The target was a bacterial anti-sigma factor antagonist: MELTHRRLNRVDLIEVIGRVDAASAPQLKQLIESIFADGRYRIVLDLSKLEYISSPGLRVLIEARKKARDWKITDLEGGDVRIANLPPRIKEVFDLTGFSSLFEIYGDTVEAVGSF

The starting binder was a nanobody, numbered sequentially along its chain: EVQLVESGGGLVQPGGSLTLSCAASGSSISLNIMAWYRQAPGKKRELVAEINRNRETHYMDSVKGRFTISRDNAKNSVYLQMNSLRAEDTAVYYCAAIRFSPGGELTDHWGQGTLVTVSS

Backbone model:
């Protein structure tokens, strides 16, 4: 798994590349937590190059969304984790787990960043 | 509430085979991601294999080609076929049922575990 991170004005953009499994999921979690530690809660995940996500990976996503949307943590500014470029095979996983209804999903990163 | 009971553990020689079974009761597993974890003494519990509702599978690298996870939703059961067993596969094996709810909550249920010992 490889991660890239771009800090934009109000949004952090993370590209997730390859496989998020039990061995690699902690790395994604640590990056997201470092963004939260800087007081930033608007995250776009670019999943265009994501090949696989396991249940440990799905746990990272749902916990990150919960934290980003928690007004007690975000000082009422509000945050979210939003998805860009969801590949069809990953969309199937999202549909099976209910994630499609939990996350705002956009066709590209420009749309996802602009949604904030 | 789902309850999980593992079976099929035991003592086996290196190079041998075992089939672990996980029988679920109380609820259907059809909506769950099902997984096998293992924990050797003094080590962290690690994901061995998982299978989603669509029967897509994932394996830890050290067991690829040797272990096969399968599910039978009609029998409310999950299996782990373990071939070419090695001493390092010695552990307590746990079945897990993972569900993500529409409200964004995660629930999981675990069995009590079954011991697999690979030794001559």
């Amino acid at each position: 798994m490889e991660l890239t991170h771009r800090r934009l004005n109000r949004v952090d953009l993370i590209e997730v590349i390859g496989r998020v499994d039990a061995a690699s999921a902690p790395q994604l979690k640590q990056l997201i937590e470092s963004i939260f530690a800087d007081g930033r809660y608007r995250i776009v995940l670019d999943l265009s190059k994501l090949e696989y996500i396991s249940s440990p990976g799905l746990r990272v996503l749902i916990e990150a969304r919960k934290k980003a949307r928690d007004w007690k943590i975000t000082d009422l500014e509000g945050g979210d984790v939003r998805i860009a470029n969801l590949p069809p095979r990953i969309k199937e996983v999202f549909d099976l787990t209910g994630f499609s209804s939990l996350f705002e999903i956009y066709g590209d990163t420009v749309e996802a960043v602009g949604s904030f | 509430e789902v309850q999980l009971v593992e079976s099929g553990g035991g003592l086996v020689q290196p190079g041998g085979s075992l089939t672990l079974s996980c029988a679920a009761s109380g609820s259907s597993i059809s909506l769950n991601i099902m997984a096998w974890y293992r924990q050797a003494p003094g080590k962290k519990r690690e994901l061995v294999a998982e299978i989603n509702r669509n029967r897509e599978t994932h394996y830890m690298d050290s067991v690829k080609g040797r272990f096969t996870i399968s599910r039978d939703n009609a029998k409310n059961s999950v299996y782990l076929q373990m071939n070419s067993l090695r001493a390092e596969d010695t552990a307590v094996y746990y079945c897990a049922a993972i569900r993500f709810s529409p409200g964004g909550e995660l629930t999981d249920h675990w069995g009590q575990g079954t011991l697999v010992t690979v030794s001559s």

All structures and outcomes here were computed, not measured in an experiment.

The R53W+E56Q mutant was predicted to bind much like the starting design, which remained the incumbent. Binder Arg53, in CDR2, had hydrogen-bonded to the backbone of target Leu96 and rested against that residue. Tryptophan lay against target Val93 and Thr97 instead, while binder Gln56 reached target Tyr52. The new packing may have offset the lost bond.

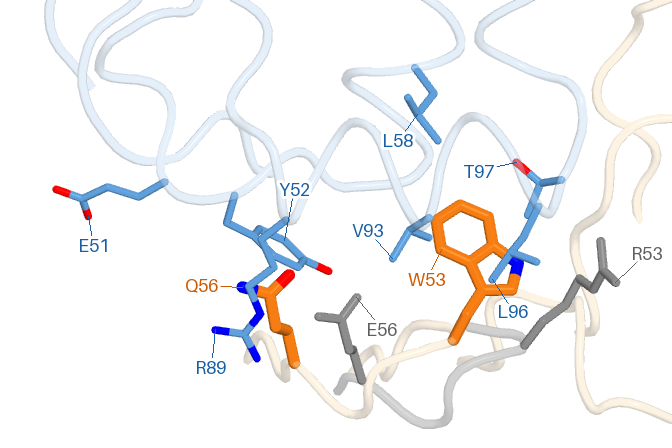
R53W+E56Q near target Tyr52, Val93, Leu96 and Thr97, with old side chains gray, new ones orange and target residues blue. Each close-up shows one of several predicted models, with close polar atoms joined by dashes; a bond that most other predictions lack is treated as absent in the text.

With E50N+R53N+N54Q, predicted binding deteriorated. Binder Glu50 had hydrogen-bonded to target Tyr52 and to both the side chain and backbone of target Ser55. The shorter, neutral asparagine might not sustain those bonds, but the mutant could not be placed reliably, and the three CDR2 replacements could not be judged separately.

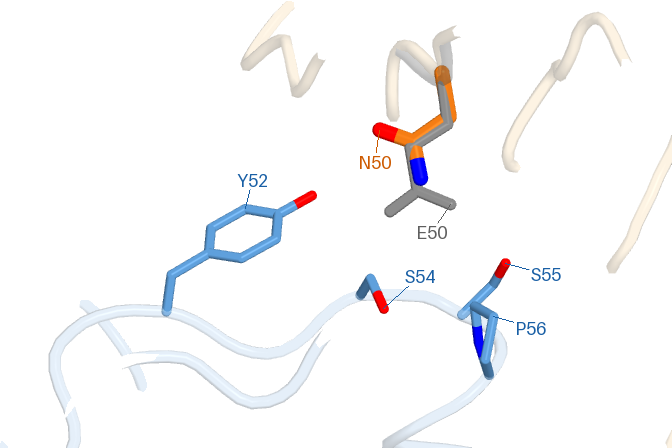
E50N laid onto the incumbent's pose, beside target Tyr52, Ser54, Ser55 and Pro56.

Once I33M+F100M was introduced, the modelled binder held the target far more loosely. Binder Ile33, in CDR1, had leaned on target Ser55, and Phe100, in CDR3, had occupied a largely hydrophobic patch of target Leu58, Ile62, Thr97 and Phe99. No dependable pose emerged. Flexible methionines may have matched these surfaces poorly.

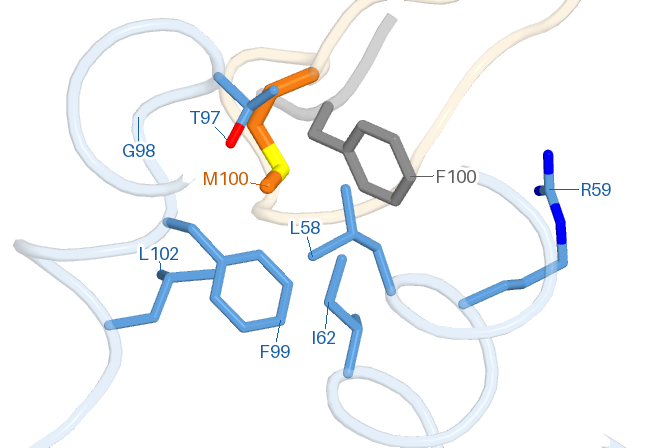
F100M among target Leu58, Ile62, Thr97 and Phe99.

L106V made the binder far superior to the incumbent in predicted binding, and was carried forward. In CDR3, Leu106 had packed against target Arg59, whereas valine only grazed target Arg59 and Ile62. Binder Phe100 meanwhile gained contact with target Ser55, so the smaller side chain may have let the loop settle more favorably.

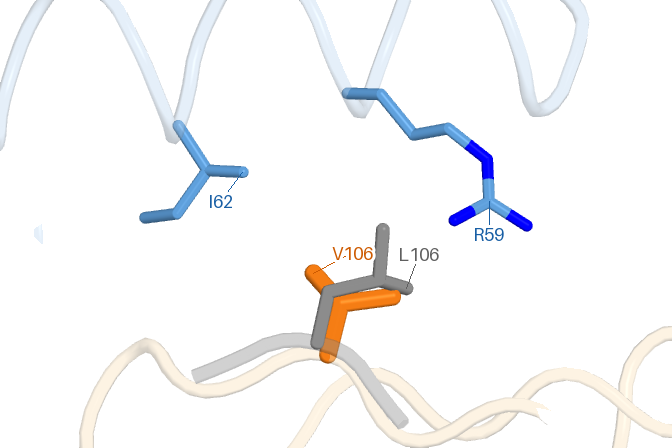
L106V beside target Arg59 and Ile62.

The G104L replacement sharply decreased predicted affinity. Binder Gly104 had only brushed target Ile62 and Leu102, and the leucine mutant had no trustworthy placement. This part of CDR3 may need glycine's backbone freedom or lack room for a large side chain.

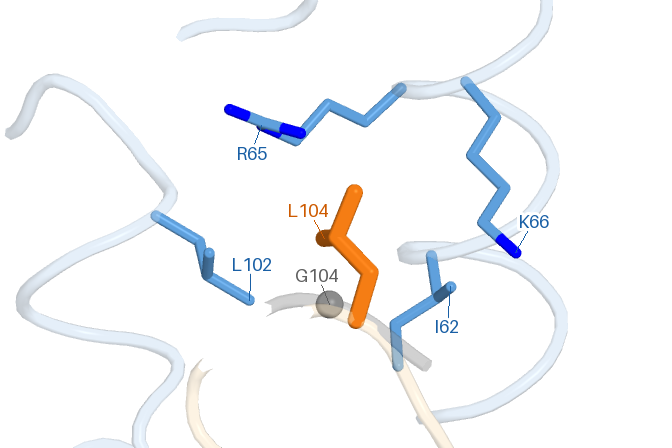
G104L near target Ile62, Arg65, Lys66 and Leu102.

When E50S+R53A went into the binder, computed affinity fell steeply, and the pose became uncertain. Binder Glu50 had hydrogen-bonded to target Ser55, and Arg53 to the backbone of target Leu96. Serine was probably too short to stand in for glutamate, and alanine's side chain cannot donate a hydrogen bond.

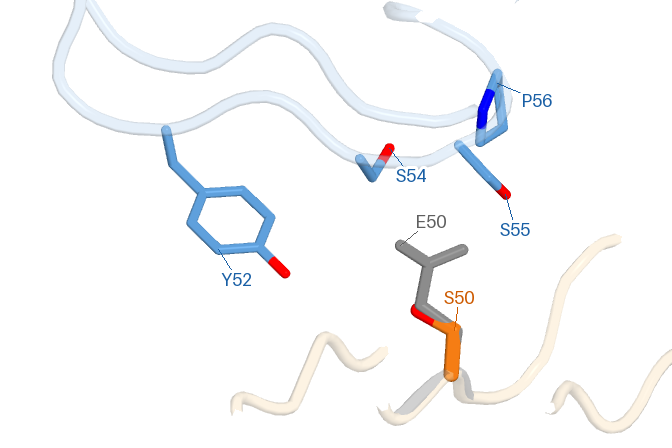
E50S superimposed on the incumbent's pose, with target Tyr52, Ser54, Ser55 and Pro56.

The S101I mutant was predicted to bind worse. Binder Ser101 had lightly touched target Thr97 and Leu102, while isoleucine found no consistent partner. Such marginal contacts did little to explain the loss, although a branched side chain next to binder Phe100 could have disturbed CDR3.

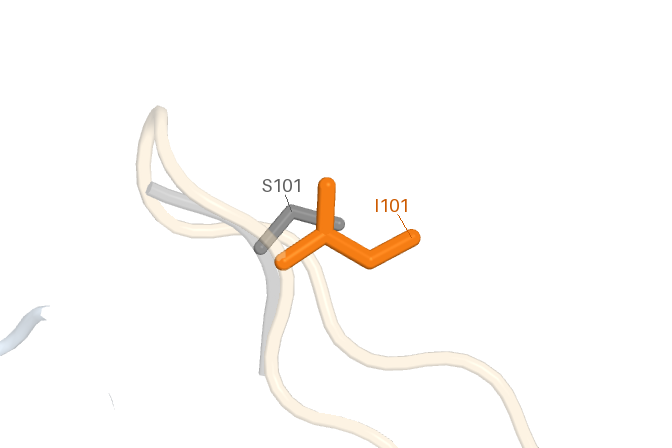
S101I, with no target residue near enough to be drawn.

With H58V+F100L+G103V, modelled binding deteriorated severely, leaving no reliable pose. Binder His58 had hydrogen-bonded to target Arg19 and packed against target Asp21 and Tyr52, a polar setting ill suited to valine. The mutant also lost the binder's Phe100 ring and added bulk at Gly103, which had skimmed target Leu102. Any of these could have contributed.

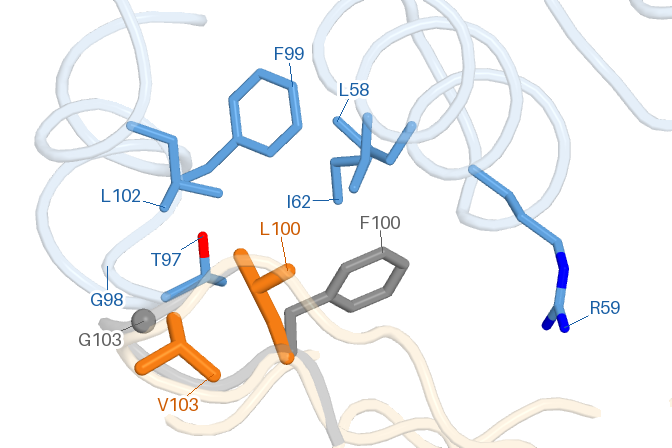
F100L+G103V near target Leu58, Arg59, Phe99 and Leu102.

Once it carried I33L+P102A, the binder was expected to bind far more loosely. Its Ile33 had rested on target Ser55, and its Pro102 had just reached target Ser101 and Leu102. Without a credible pose, the contacts could not explain why two modest replacements cost so much.

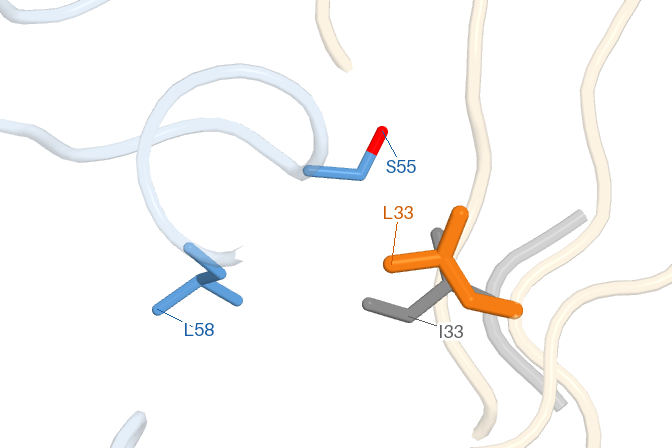
I33L beside target Ser55 and Leu58.

I33L+E56K+H58Q left the binder inferior to the incumbent in predicted binding. Binder Leu33 still met target Ser55. Lys56 removed the close approach of binder Glu56 to the similarly charged target Glu92, but made no lasting contact. Binder Gln58 hydrogen-bonded to target Tyr52 while giving up target Arg19 and Asp21, and framework Leu47 lost target Ala22. These losses may have outweighed any electrostatic relief.

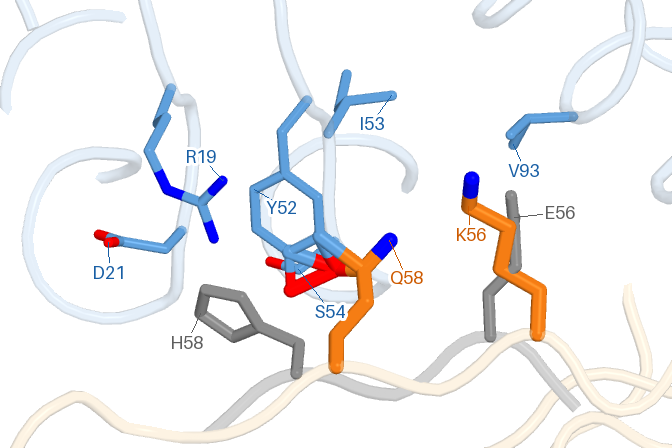
E56K+H58Q near target Arg19, Asp21, Tyr52 and Val93.

On its own, E50S greatly decreased predicted affinity and left the pose unresolved. Binder Glu50 had packed against target Ser54 and bonded to the side chain and backbone of target Ser55. A carboxylate suits the exposed backbone amides at the start of a helix, and serine presumably lacked both the reach and the charge.

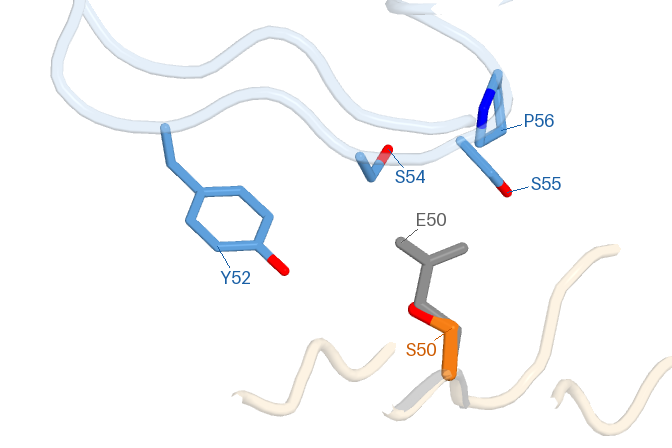
E50S overlaid on the incumbent's pose, next to target Tyr52, Ser54, Ser55 and Pro56.

When F100Y+S101A was put into the binder, computed affinity dropped markedly, and no convincing pose remained. Binder Phe100 had nestled among target Ser55, Leu58, Arg59, Thr97 and Phe99. Tyrosine's hydroxyl may have been costly to bury there, though losing the binder's peripheral Ser101 could also have mattered.

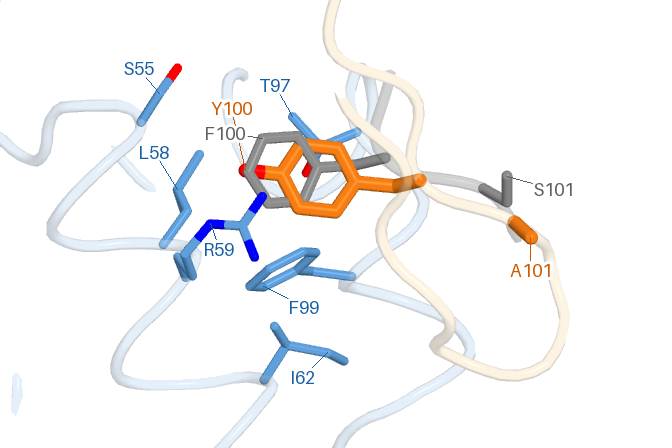
F100Y+S101A with target Ser55, Leu58, Arg59, Thr97 and Phe99.

The E50I+R53F mutant was predicted to bind far worse and could not be positioned with confidence. Neither hydrophobic side chain could reproduce the hydrogen bonds to target Ser55 and the Leu96 backbone. Like the other mutants at binder position 50, it suggested a need for glutamate.

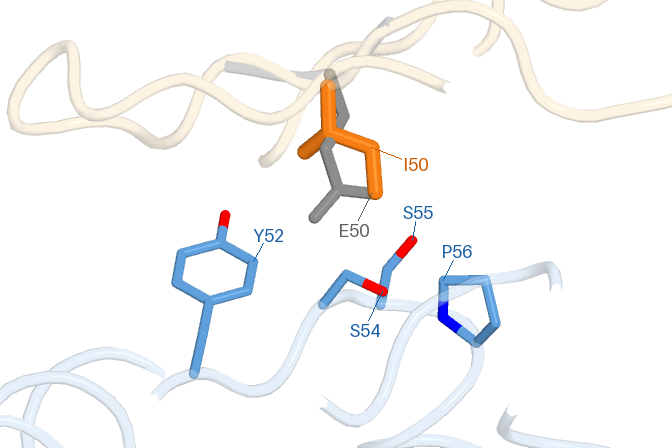
E50I placed on the incumbent's pose, beside target Tyr52, Ser54, Ser55 and Pro56.

With N54L+H58N, predicted binding improved greatly, and both replacements joined L106V in the incumbent. Binder Asn54 had packed against target Leu96; leucine covered target Glu92 as well. Binder Asn58 kept histidine's hydrogen bond to target Arg19 and its packing on Tyr52, but not on Asp21. Binder Glu56 also no longer sat close to target Glu92. Better nonpolar coverage and less repulsion were plausible causes, but neither replacement was tested alone.

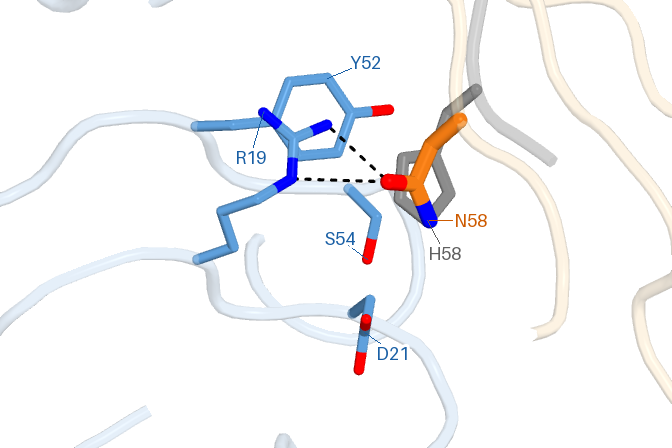
H58N among target Arg19, Asp21, Tyr52 and Ser54.

Once P102A was made, the modelled binder held the target about as before, and the incumbent stayed. Alanine, like proline, only skirted target Thr97, Gly98, Ser101 and Leu102, suggesting that the ring was dispensable in this background.

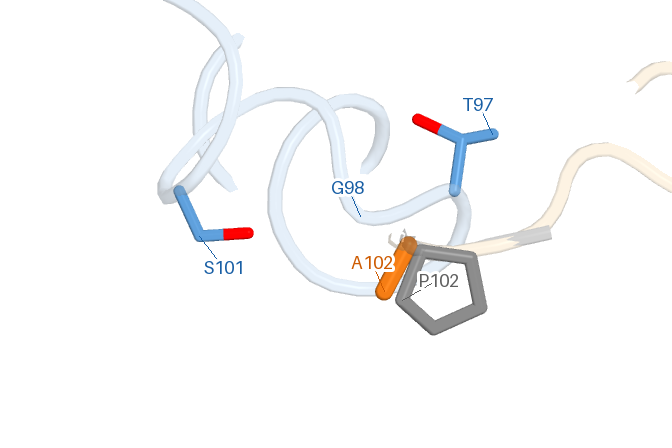
P102A near target Thr97, Gly98 and Ser101.

T57I+P102A+G103T made the binder superior to the incumbent in predicted binding, and all three replacements were kept. Binder Ile57 retained threonine's faint contact with target Arg19 but not with Tyr52, while binder Ala102 and Thr103 grazed the same residues as their predecessors. The contacts did not account for the gain.

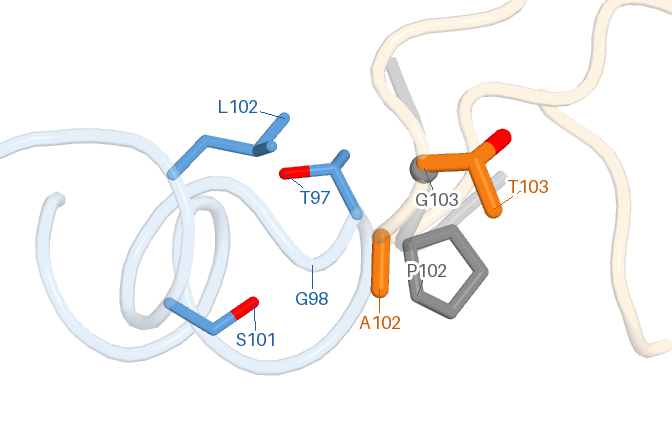
P102A+G103T beside target Thr97, Gly98, Ser101 and Leu102.

The F100I replacement strongly decreased predicted affinity. Isoleucine kept target Leu58 and Phe99 and picked up Ile62, but lost target Ser55, Arg59 and Thr97. Binder Ala102 gained a backbone hydrogen bond to target Ser101, and binder Val106 packed against target Arg59, without making up the difference. Hydrophobicity alone apparently could not substitute for the broad, flat ring.

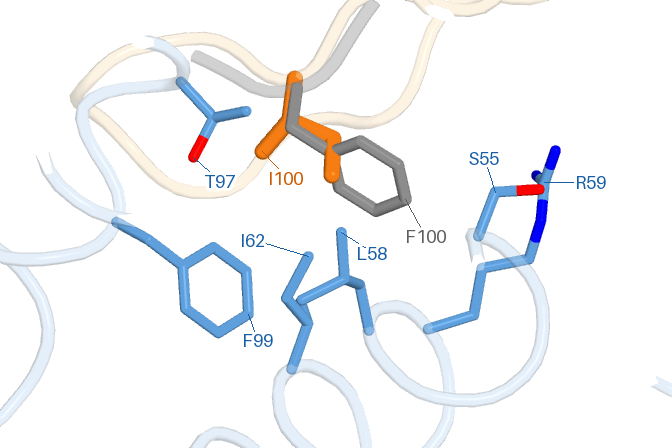
F100I among target Ser55, Leu58, Arg59, Ile62, Thr97 and Phe99.

The best design overall carried N54L+T57I+H58N+P102A+G103T+L106V. It had a confidently modelled interface and was predicted to bind far better than the start.

Its sequence was: EVQLVESGGGLVQPGGSLTLSCAASGSSISLNIMAWYRQAPGKKRELVAEINRLREINYMDSVKGRFTISRDNAKNSVYLQMNSLRAEDTAVYYCAAIRFSATGEVTDHWGQGTLVTVSS

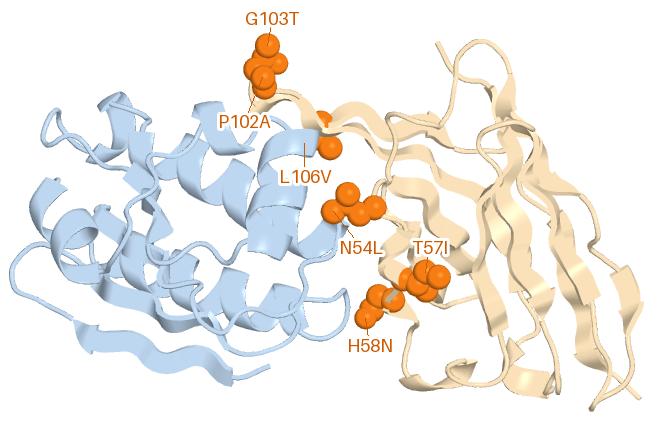
The final complex, with the target pale blue, the binder pale orange and side chains that differ from the start as orange spheres.

The predictions favored two binder anchors, each supported by a single replacement: glutamate at position 50, hydrogen-bonding to target Tyr52 and Ser55, and phenylalanine at 100, spanning target Ser55, Leu58, Arg59, Thr97 and Phe99. They also favored the smaller valine over leucine at binder position 106, and the pairing of a nonpolar Leu54, against target Glu92 and Leu96, with a compact polar Asn58 that bonded to target Arg19.

Around these, binder Ile33 rested on target Ser55, Leu47 on target Ala22 and Pro56, and Arg53 bonded to the target's Leu96 backbone, although tryptophan was tolerated there alongside E56Q. Binder Glu56 and Asp108 formed salt bridges with target Arg89 and Arg59, respectively, and the backbone of binder Gly104 bonded to target Lys66. The binder's Leu47 and Asp108 were never varied, so their importance remained untested.

Within the binder, the predictions argued against short or hydrophobic substitutes for Glu50, against leucine at 104 and against isoleucine at 101. Every mutant that replaced Phe100 or Ile33 also fared worse, though Ile33 was never changed alone.